Q: What are the starting sequences?

A: The target is the bacterial nucleoid-associated protein EPN52_03245: MSGRSAMNQAQLMRMLQKTQAEMARVQEELAATTVTGSAGGAVSVEMTADLHVTKVTIDKAALDPEDVESLEDVVATAVNAAIKNAQDLSSRKMGAVTGGMRIPGMF

The starting design is an 82-residue minibinder: SEDEQVEALKILLEFLKIAMQNLSIEEKKKKIEKSISPENWKELKEFIKNASPEEKKAIKEVFKFLDKNGLGDYVRERLEAA

Here is the predicted structure of the unmutated complex.
């Protein structure tokens, strides 16, 4: 409820320390969180939110052995979808950490 | 002085804020270059050199986060050059 105009050294130090602790916690959470990207009804990619692929699943019934290029395209699409989902989740979690930060005179 | 410590801490918070953005590493570097003056780099360097044990611990954690976000080497190089 306080009206805040400027932060002193002690307040900024506490904000820095709190922000770092919250960021460390979120990074551990992201490393333990799985997101999925899929494409073509045939390829699914599971990945941690800190961008480590943990599983790739390809539906064998959807394979055409004479059209490998299509499979390669679908795999690339699924990987990029997983990366986007991981980055979106990471941005939301990290954005919540900084959502209350206003640093007078920095912007 | 307290004013100099305040400015250095604001710079460290700005690094964290930029590092967390969903931007490429090169875009993040450009933002840091626009936000931090040559004088600010010198001030931050001096703050780090004279930091208390508590401040050194916090600075170390900031650099761990910068490293995970591809910015640690860039910031260290800029501080060395200052």
């Amino acid at each position: 409820m306080s009206g805040r105009s400027a932060m002193n050294q002690a307040q900024l130090m506490r904000m820095l320390q709190k922000t770092q602790a919250e960021m460390a916690r979120v990074q551990e959470e992201l490393a333990a969180t799985t997101v999925t990207g899929s494409a073509g009804g045939a390829v699914s990619v599971e990945m941690t939110a800190d961008l480590h692929v943990t599983k790739v699943t390809i539906d064998k019934a959807a394979l055409d052995p004479e059209d490998v290029e299509s499979l390669e395209d679908v795999v690339a699409t699924a990987v990029n979808a997983a990366i986007k989902n991981a980055q979106d989740l990471s941005s939301r979690k990290m954005g919540a950490v900084t959502g209350g930060m206003r640093i007078p005179g920095m912007f | 002085s307290e004013d100099e410590q305040v400015e250095a801490l604001k710079i460290l918070l700005e690094f964290l804020k930029i590092a967390m953005q969903n931007l490429s590493i090169e875009e993040k570097k450009k933002k840091i270059e626009k936000s931090i003056s040559p004088e600010n780099w010198k001030e931050l360097k001096e703050f780090i050199k004279n930091a208390s044990p508590e401040e050194k611990k916090a600075i170390k954690e900031v650099f761990k986060f910068l490293d995970k976000n591809g910015l640690g080497d860039y910031v260290r190089e800029r501080l060395e050059a200052a």

All structures and binding effects here are computed predictions rather than measurements.

Q: How does the design sit?

A: Binder helices 1 and 4 lie against a target helix running through Gln9, Met13, Leu16, Gln20 and Met23. Helix 1 also reaches the target's Met94, Thr98 and a greasy loop from Met101 to Phe107. Each trial mutates the incumbent, the leading design at that point, and is compared with it.

Q: Binder Glu54 and Glu55 both touch target Met13, and hydrogen-bond to target Gln17 and Gln9 respectively. What do Glu54Tyr and Glu55Arg do together?

A: Predicted binding is about the same, so the incumbent stays. Both new residues keep those partners, suggesting that the neutral glutamines need no particular charge opposite them.

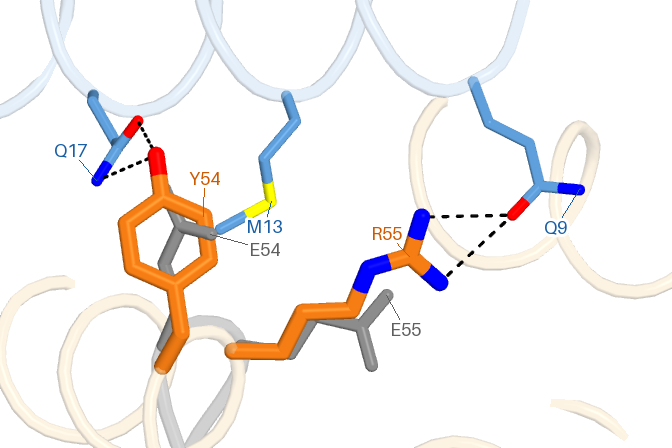
Glu54Tyr and Glu55Arg beside target Gln9, Met13 and Gln17, with old side chains gray, new ones orange and target residues blue. In every panel, a dashed line is a polar contact in that particular model; the discussion ignores those that don't recur across predictions.

Q: What about Glu54Gln, opposite target Met13 and Gln17, with Glu61Asp, where the glutamate rests against target Gln20?

A: The variant is expected to bind about as well and is not kept. Gln54 only grazes its neighbors, while Asp61 holds target Gln20 with an added backbone hydrogen bond. The bond to Gln17 may be dispensable.

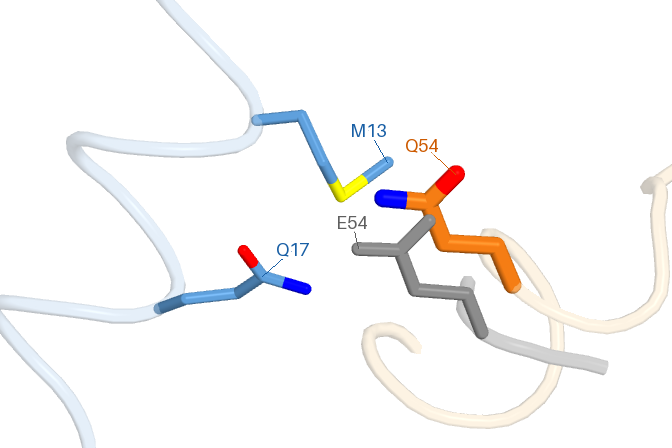
Glu54Gln with target Met13 and Gln17.

Q: Binder Lys10 lies against target Leu12 and Met106. How does Lys10Gln fare?

A: No real change in binding is predicted, and lysine stays. Glutamine keeps target Leu12, meets Ile103 and Gly105, and hydrogen-bonds to the Pro104 backbone, apparently an even trade.

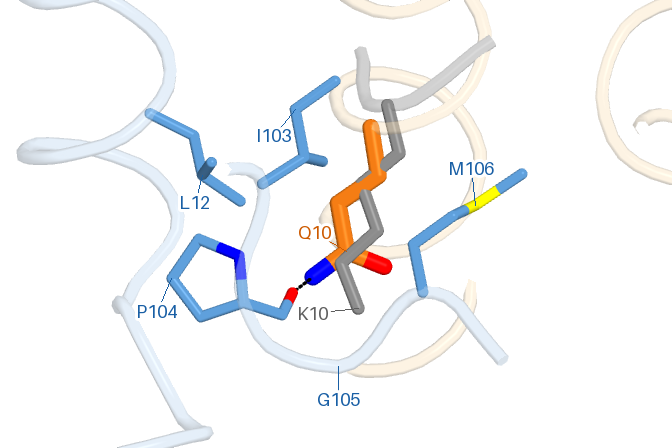
Lys10Gln among target Leu12, Ile103, Pro104, Gly105 and Met106.

Q: And Glu54Asp alone, shortening the side chain that reaches target Met13 and Gln17?

A: Expected binding holds level, so the incumbent remains. Aspartate loses the hydrogen bond and only brushes target Met13, which suggests that position 54 contributes little.

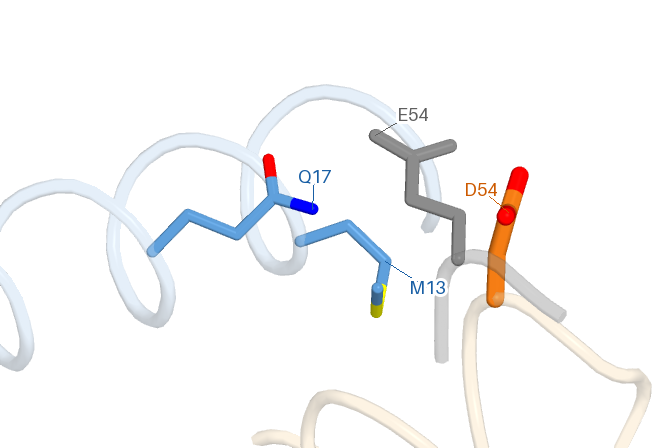
Glu54Asp near target Met13 and Gln17.

Q: Binder Glu14, in helix 1, touches target Met106 and Phe107. What happens with Glu14Pro?

A: It is predicted to bind far worse and is dropped. No reliable placement on the target emerges. Proline lacks the amide hydrogen that a helix uses for bonding, so it probably distorts the middle of this binding helix.

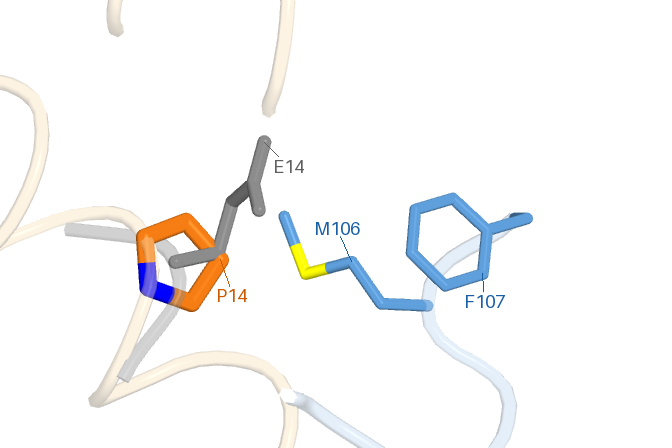
Glu14Pro with target Met106 and Phe107.

Q: Binder Met20 nestles against target Met23, Met94 and Thr98. What does Met20Gly do?

A: This design is expected to be a stronger binder and becomes the incumbent. Glycine hardly reaches target Met23 and Met94, but binder Leu16 gains target Gln20, and binder Asn69 hydrogen-bonds to target Gln27. Removing bulk may let the surfaces settle together more comfortably.

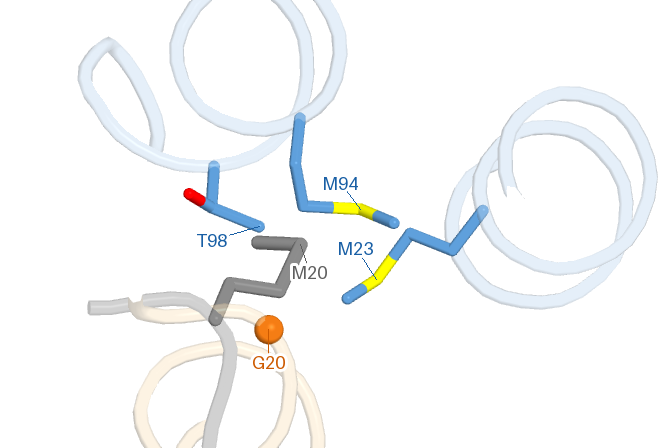
Met20Gly facing target Met23, Met94 and Thr98.

Q: Binder Ala58, in helix 4, touches target Met13. What about Ala58Tyr?

A: A much weaker binder is expected, so alanine stays. Tyrosine touches target Met13 and hydrogen-bonds to Gln17, which does not explain the loss. The ring may be too large for the space between the helices.

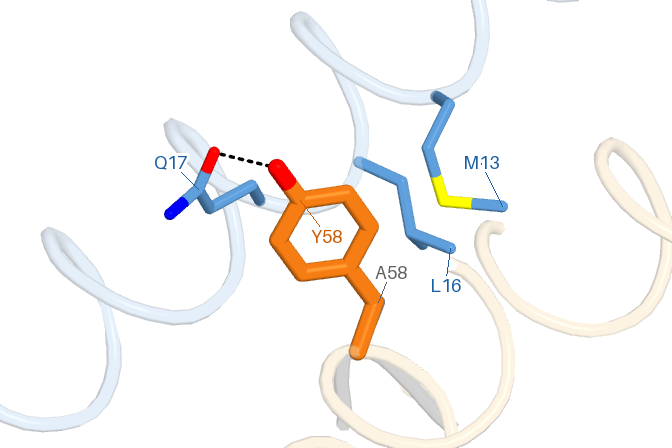
Ala58Tyr against target Met13, Leu16 and Gln17.

Q: Binder Lys17 touches target Met101 and hydrogen-bonds to its backbone. How does Lys17His compare?

A: It is predicted to bind similarly and is set aside. Histidine meets target Thr98 and Phe107 instead, and binder Lys68 gains a salt bridge to target Glu28. These may offset the lost bond.

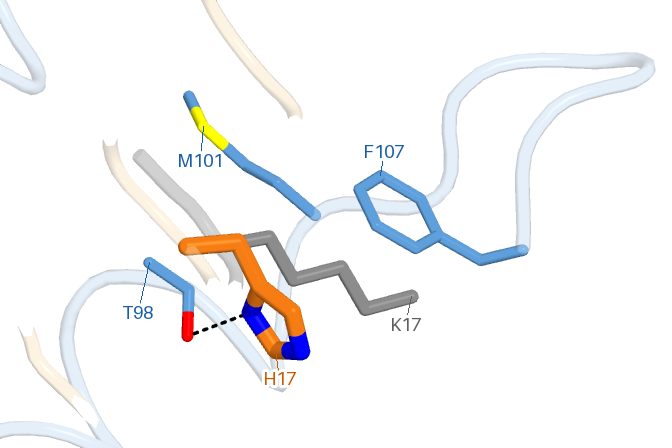
Lys17His with target Thr98, Met101 and Phe107.

Q: In the incumbent, Glu14 rests on target Met106. What follows from Glu14Val?

A: Predicted binding hardly moves, and glutamate remains. Valine touches target Ile103, Met106 and Phe107, a sensible hydrophobic match, though binder Lys17 comes near the like-charged target Arg102. This tolerance suggests that proline's problem lies in the backbone rather than the missing charge.

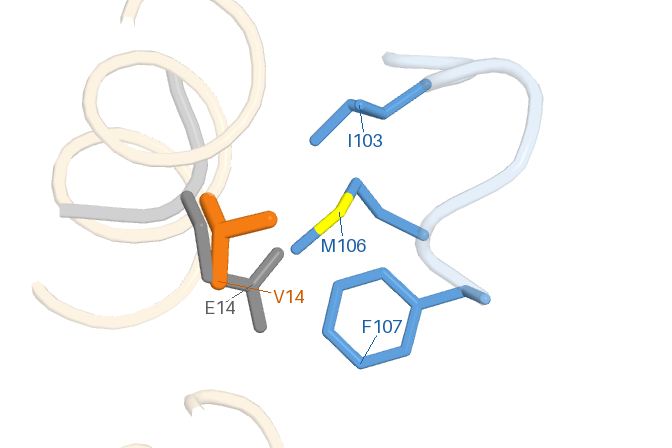
Glu14Val beside target Ile103, Met106 and Phe107.

Q: Binder Leu12 contacts target Leu16. What does Leu12Val bring?

A: Much the same binding is expected, so it is not adopted. Valine still reaches target Leu16, and a smaller hydrophobic group seems sufficient.

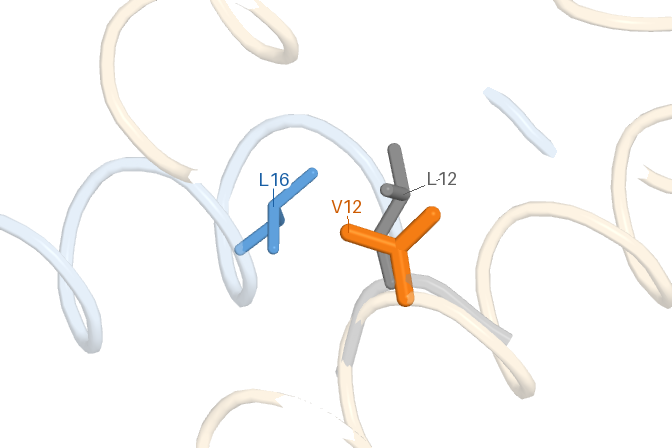
Leu12Val next to target Leu16.

Q: Binder Leu9 sits against target Gln9, Leu12 and Met13, while binder Ala19 has no consistent partner. What about Leu9Ile with Ala19Pro?

A: The pair is predicted to bind better, and both mutations join the incumbent. Ile9 keeps its neighbors and adds target Leu16, while Pro19 makes no lasting contact here. Isoleucine may fit this greasy patch better, or proline may reshape the end of helix 1. Neither is tested alone, so the credit cannot be assigned.

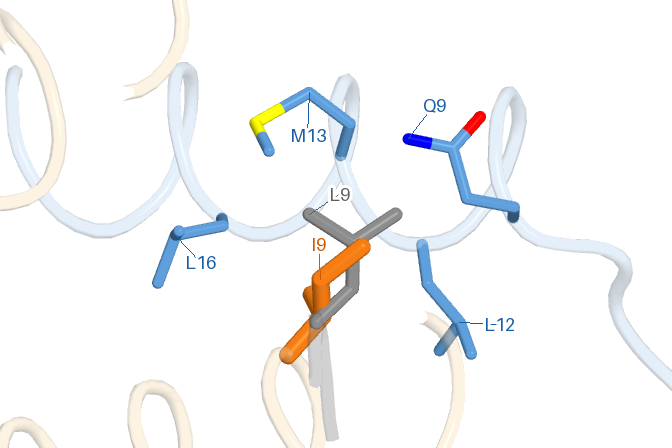
Leu9Ile among target Gln9, Leu12, Met13 and Leu16.

Q: Binder Ile11 touches target Met106, and binder Leu13 lies among target Met15, Leu16 and Ile103. How do Ile11Arg and Leu13Met fare?

A: They are predicted to bind far worse and are discarded. The complex has no dependable arrangement from which to read contacts. A charge beside the hydrophobic loop could be responsible, as could altered packing at position 13.

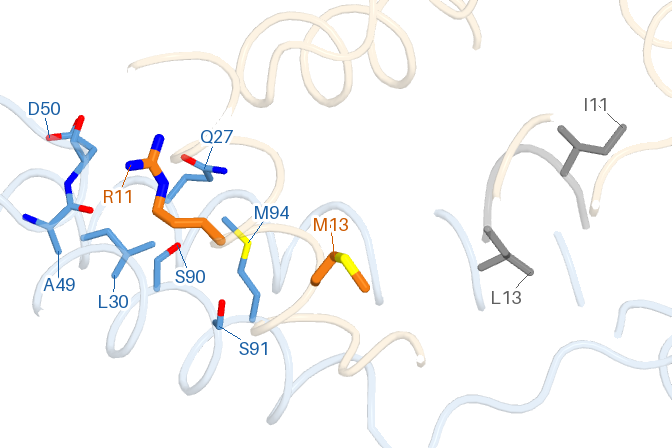
Leu13Met and Ile11Arg, with the variant overlaid on the incumbent's pose, and target Gln27, Leu30, Ala49, Asp50, Ser90, Ser91 and Met94.

Q: What about Ile11Ala, at that contact with target Met106, plus Ala58Lys, where alanine now just skims target Met13, Leu16 and Gln17?

A: Expected binding is much weaker, and the incumbent stands. Ala11 loses its contact, Lys58 presses against target Met13 and Gln17, and the binder shifts, costing binder Lys10 its hydrogen bond to the target Pro104 backbone. Crowding at 58 would agree with the tyrosine result, but losing Ile11 may also matter.

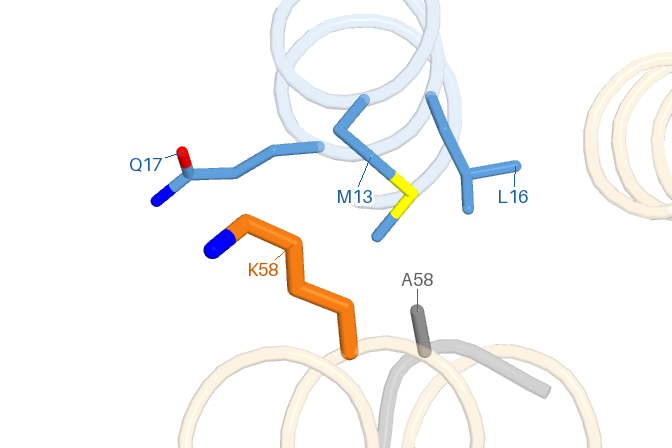
Ala58Lys with target Met13, Leu16 and Gln17.

Q: Binder Lys17 touches target Thr98 and bonds to the Met101 backbone, while binder Glu55 touches target Met13 and bonds to Gln9. What do Lys17Ser and Glu55Trp do?

A: The result is expected to be a far weaker binder, so neither is kept. Ser17 retains only target Thr98, and Trp55 lies on target Met13 and Leu16. Both hydrogen bonds vanish, and binder Ile9 loses those same two residues. Tryptophan may be displacing helix 1, though the serine could contribute.

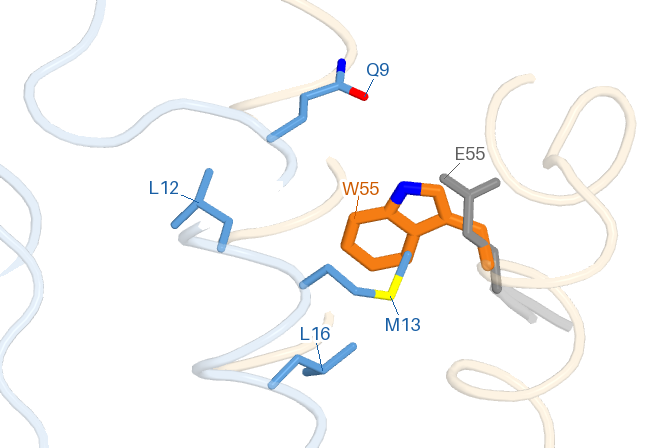
Glu55Trp near target Gln9, Leu12, Met13 and Leu16.

Q: Binder Val6 touches target Gln9 and Leu12, and binder Leu16 meets target Leu16, Thr19 and Gln20. What happens with Val6Leu and Leu16Ala?

A: Far worse binding is predicted, and the pair is dropped. Leu6 adds target Asn8, but Ala16 keeps only target Gln20. A gap in the center of the interface is a plausible cause, although the mutations are not separated.

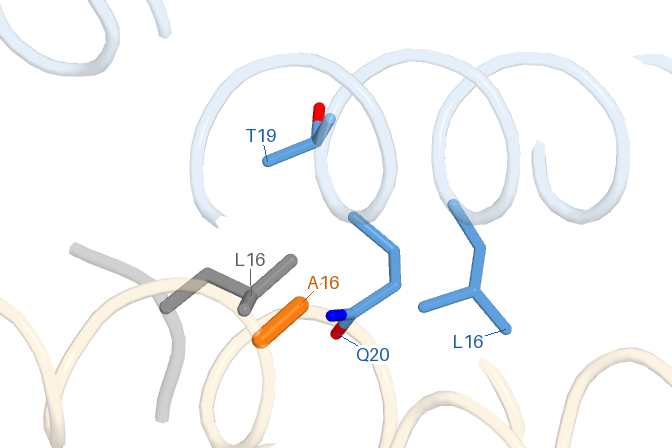
Leu16Ala opposite target Leu16, Thr19 and Gln20.

Q: Binder Asn69, in helix 4, now only brushes target Gln27 and Met94. How does Asn69Asp do?

A: It is expected to bind about equally, so asparagine stays. Aspartate has no persistent partner, which may be why its charge matters little. Elsewhere, binder Leu13 gains target Met101, and binder Leu16 and Pro19 gain target Met23.

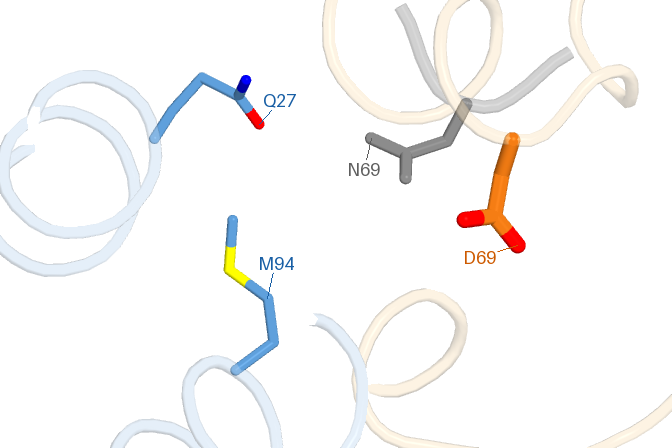
Asn69Asp with target Gln27 and Met94.

Q: And Asn69Gln, at the same light contact with target Gln27 and Met94?

A: This variant is predicted to bind better and becomes the incumbent. Glutamine also lacks a regular partner, and the contacts gained elsewhere match those with aspartate, so they do not explain the difference. Glutamine's greater preference for helices might help.

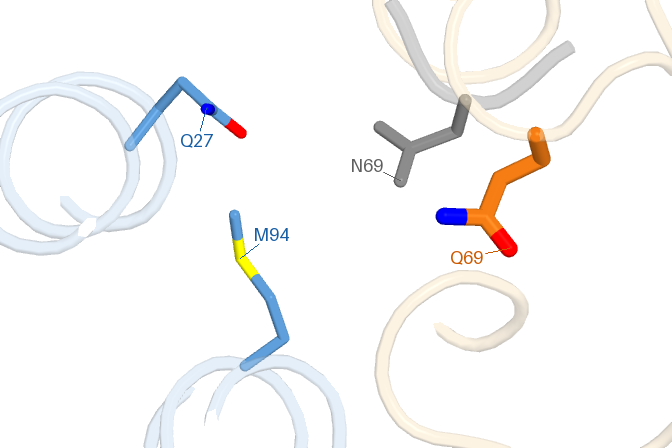
Asn69Gln with target Gln27 and Met94.

Q: Binder Gly20 lies just within reach of target Ser91, Met94 and Gly95. What does Gly20Tyr do?

A: A weaker binder is expected, and glycine stays. Tyrosine touches target Met23 and Met94, but binder Pro19 loses both, and binder Asn22 loses its hydrogen bond to target Asp88. As with methionine, bulk here seems to hold the neighboring residues off the target.

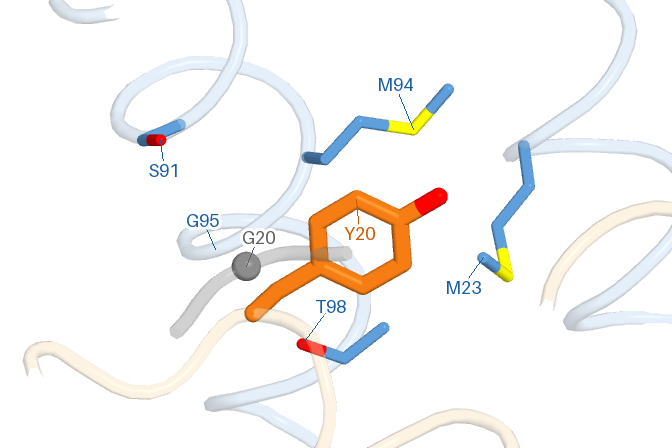
Gly20Tyr among target Met23, Ser91, Met94, Gly95 and Thr98.

Q: Which design comes out best?

A: The one carrying Leu9Ile, Ala19Pro, Met20Gly and Asn69Gln, which is predicted to bind far better than the start, with a confidently modelled interface. Its sequence is: SEDEQVEAIKILLEFLKIPGQNLSIEEKKKKIEKSISPENWKELKEFIKNASPEEKKAIKEVFKFLDKQGLGDYVRERLEAA

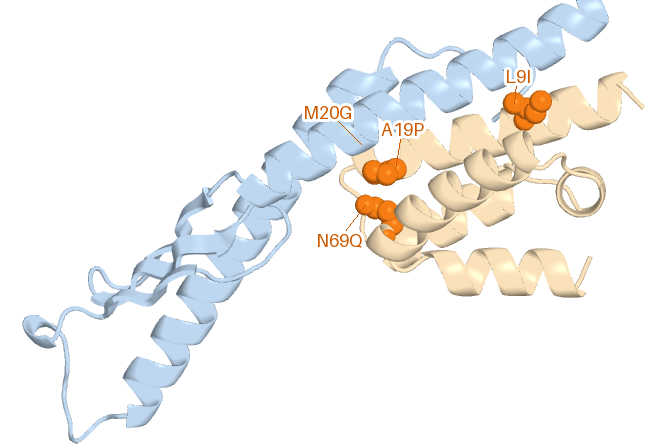
The whole final complex, with the target pale blue, the binder pale orange and side chains that differ from the start as orange spheres.

Q: What does this target want from a binder?

A: The predictions favor an unbroken helix 1 with a hydrophobic face. Binder Val6, Ile9, Leu12, Leu13 and Leu16 cover the target helix from Gln9 to Met23, while binder Lys10, Ile11, Leu13, Glu14 and Lys17 hold the loop around target Met101, Ile103 and Met106. The case for keeping Ile11, Leu13 and Leu16 rests on paired mutations.

They also favor small residues at binder positions 20 and 58. Glycine at 20 appears to leave room for binder Pro19 to meet target Met23 and Met94, and for binder Asn22 to bond to target Asp88. On helix 4, a polar side chain at 55 suits target Gln9, position 54 is permissive, and glutamine is preferred at 69 for unclear reasons.

The changes to avoid are proline in the middle of helix 1, bulk at 20 or 58 and, less certainly, tryptophan at 55 or serine at 17. Extra contacts from a larger side chain do not by themselves mean better predicted binding.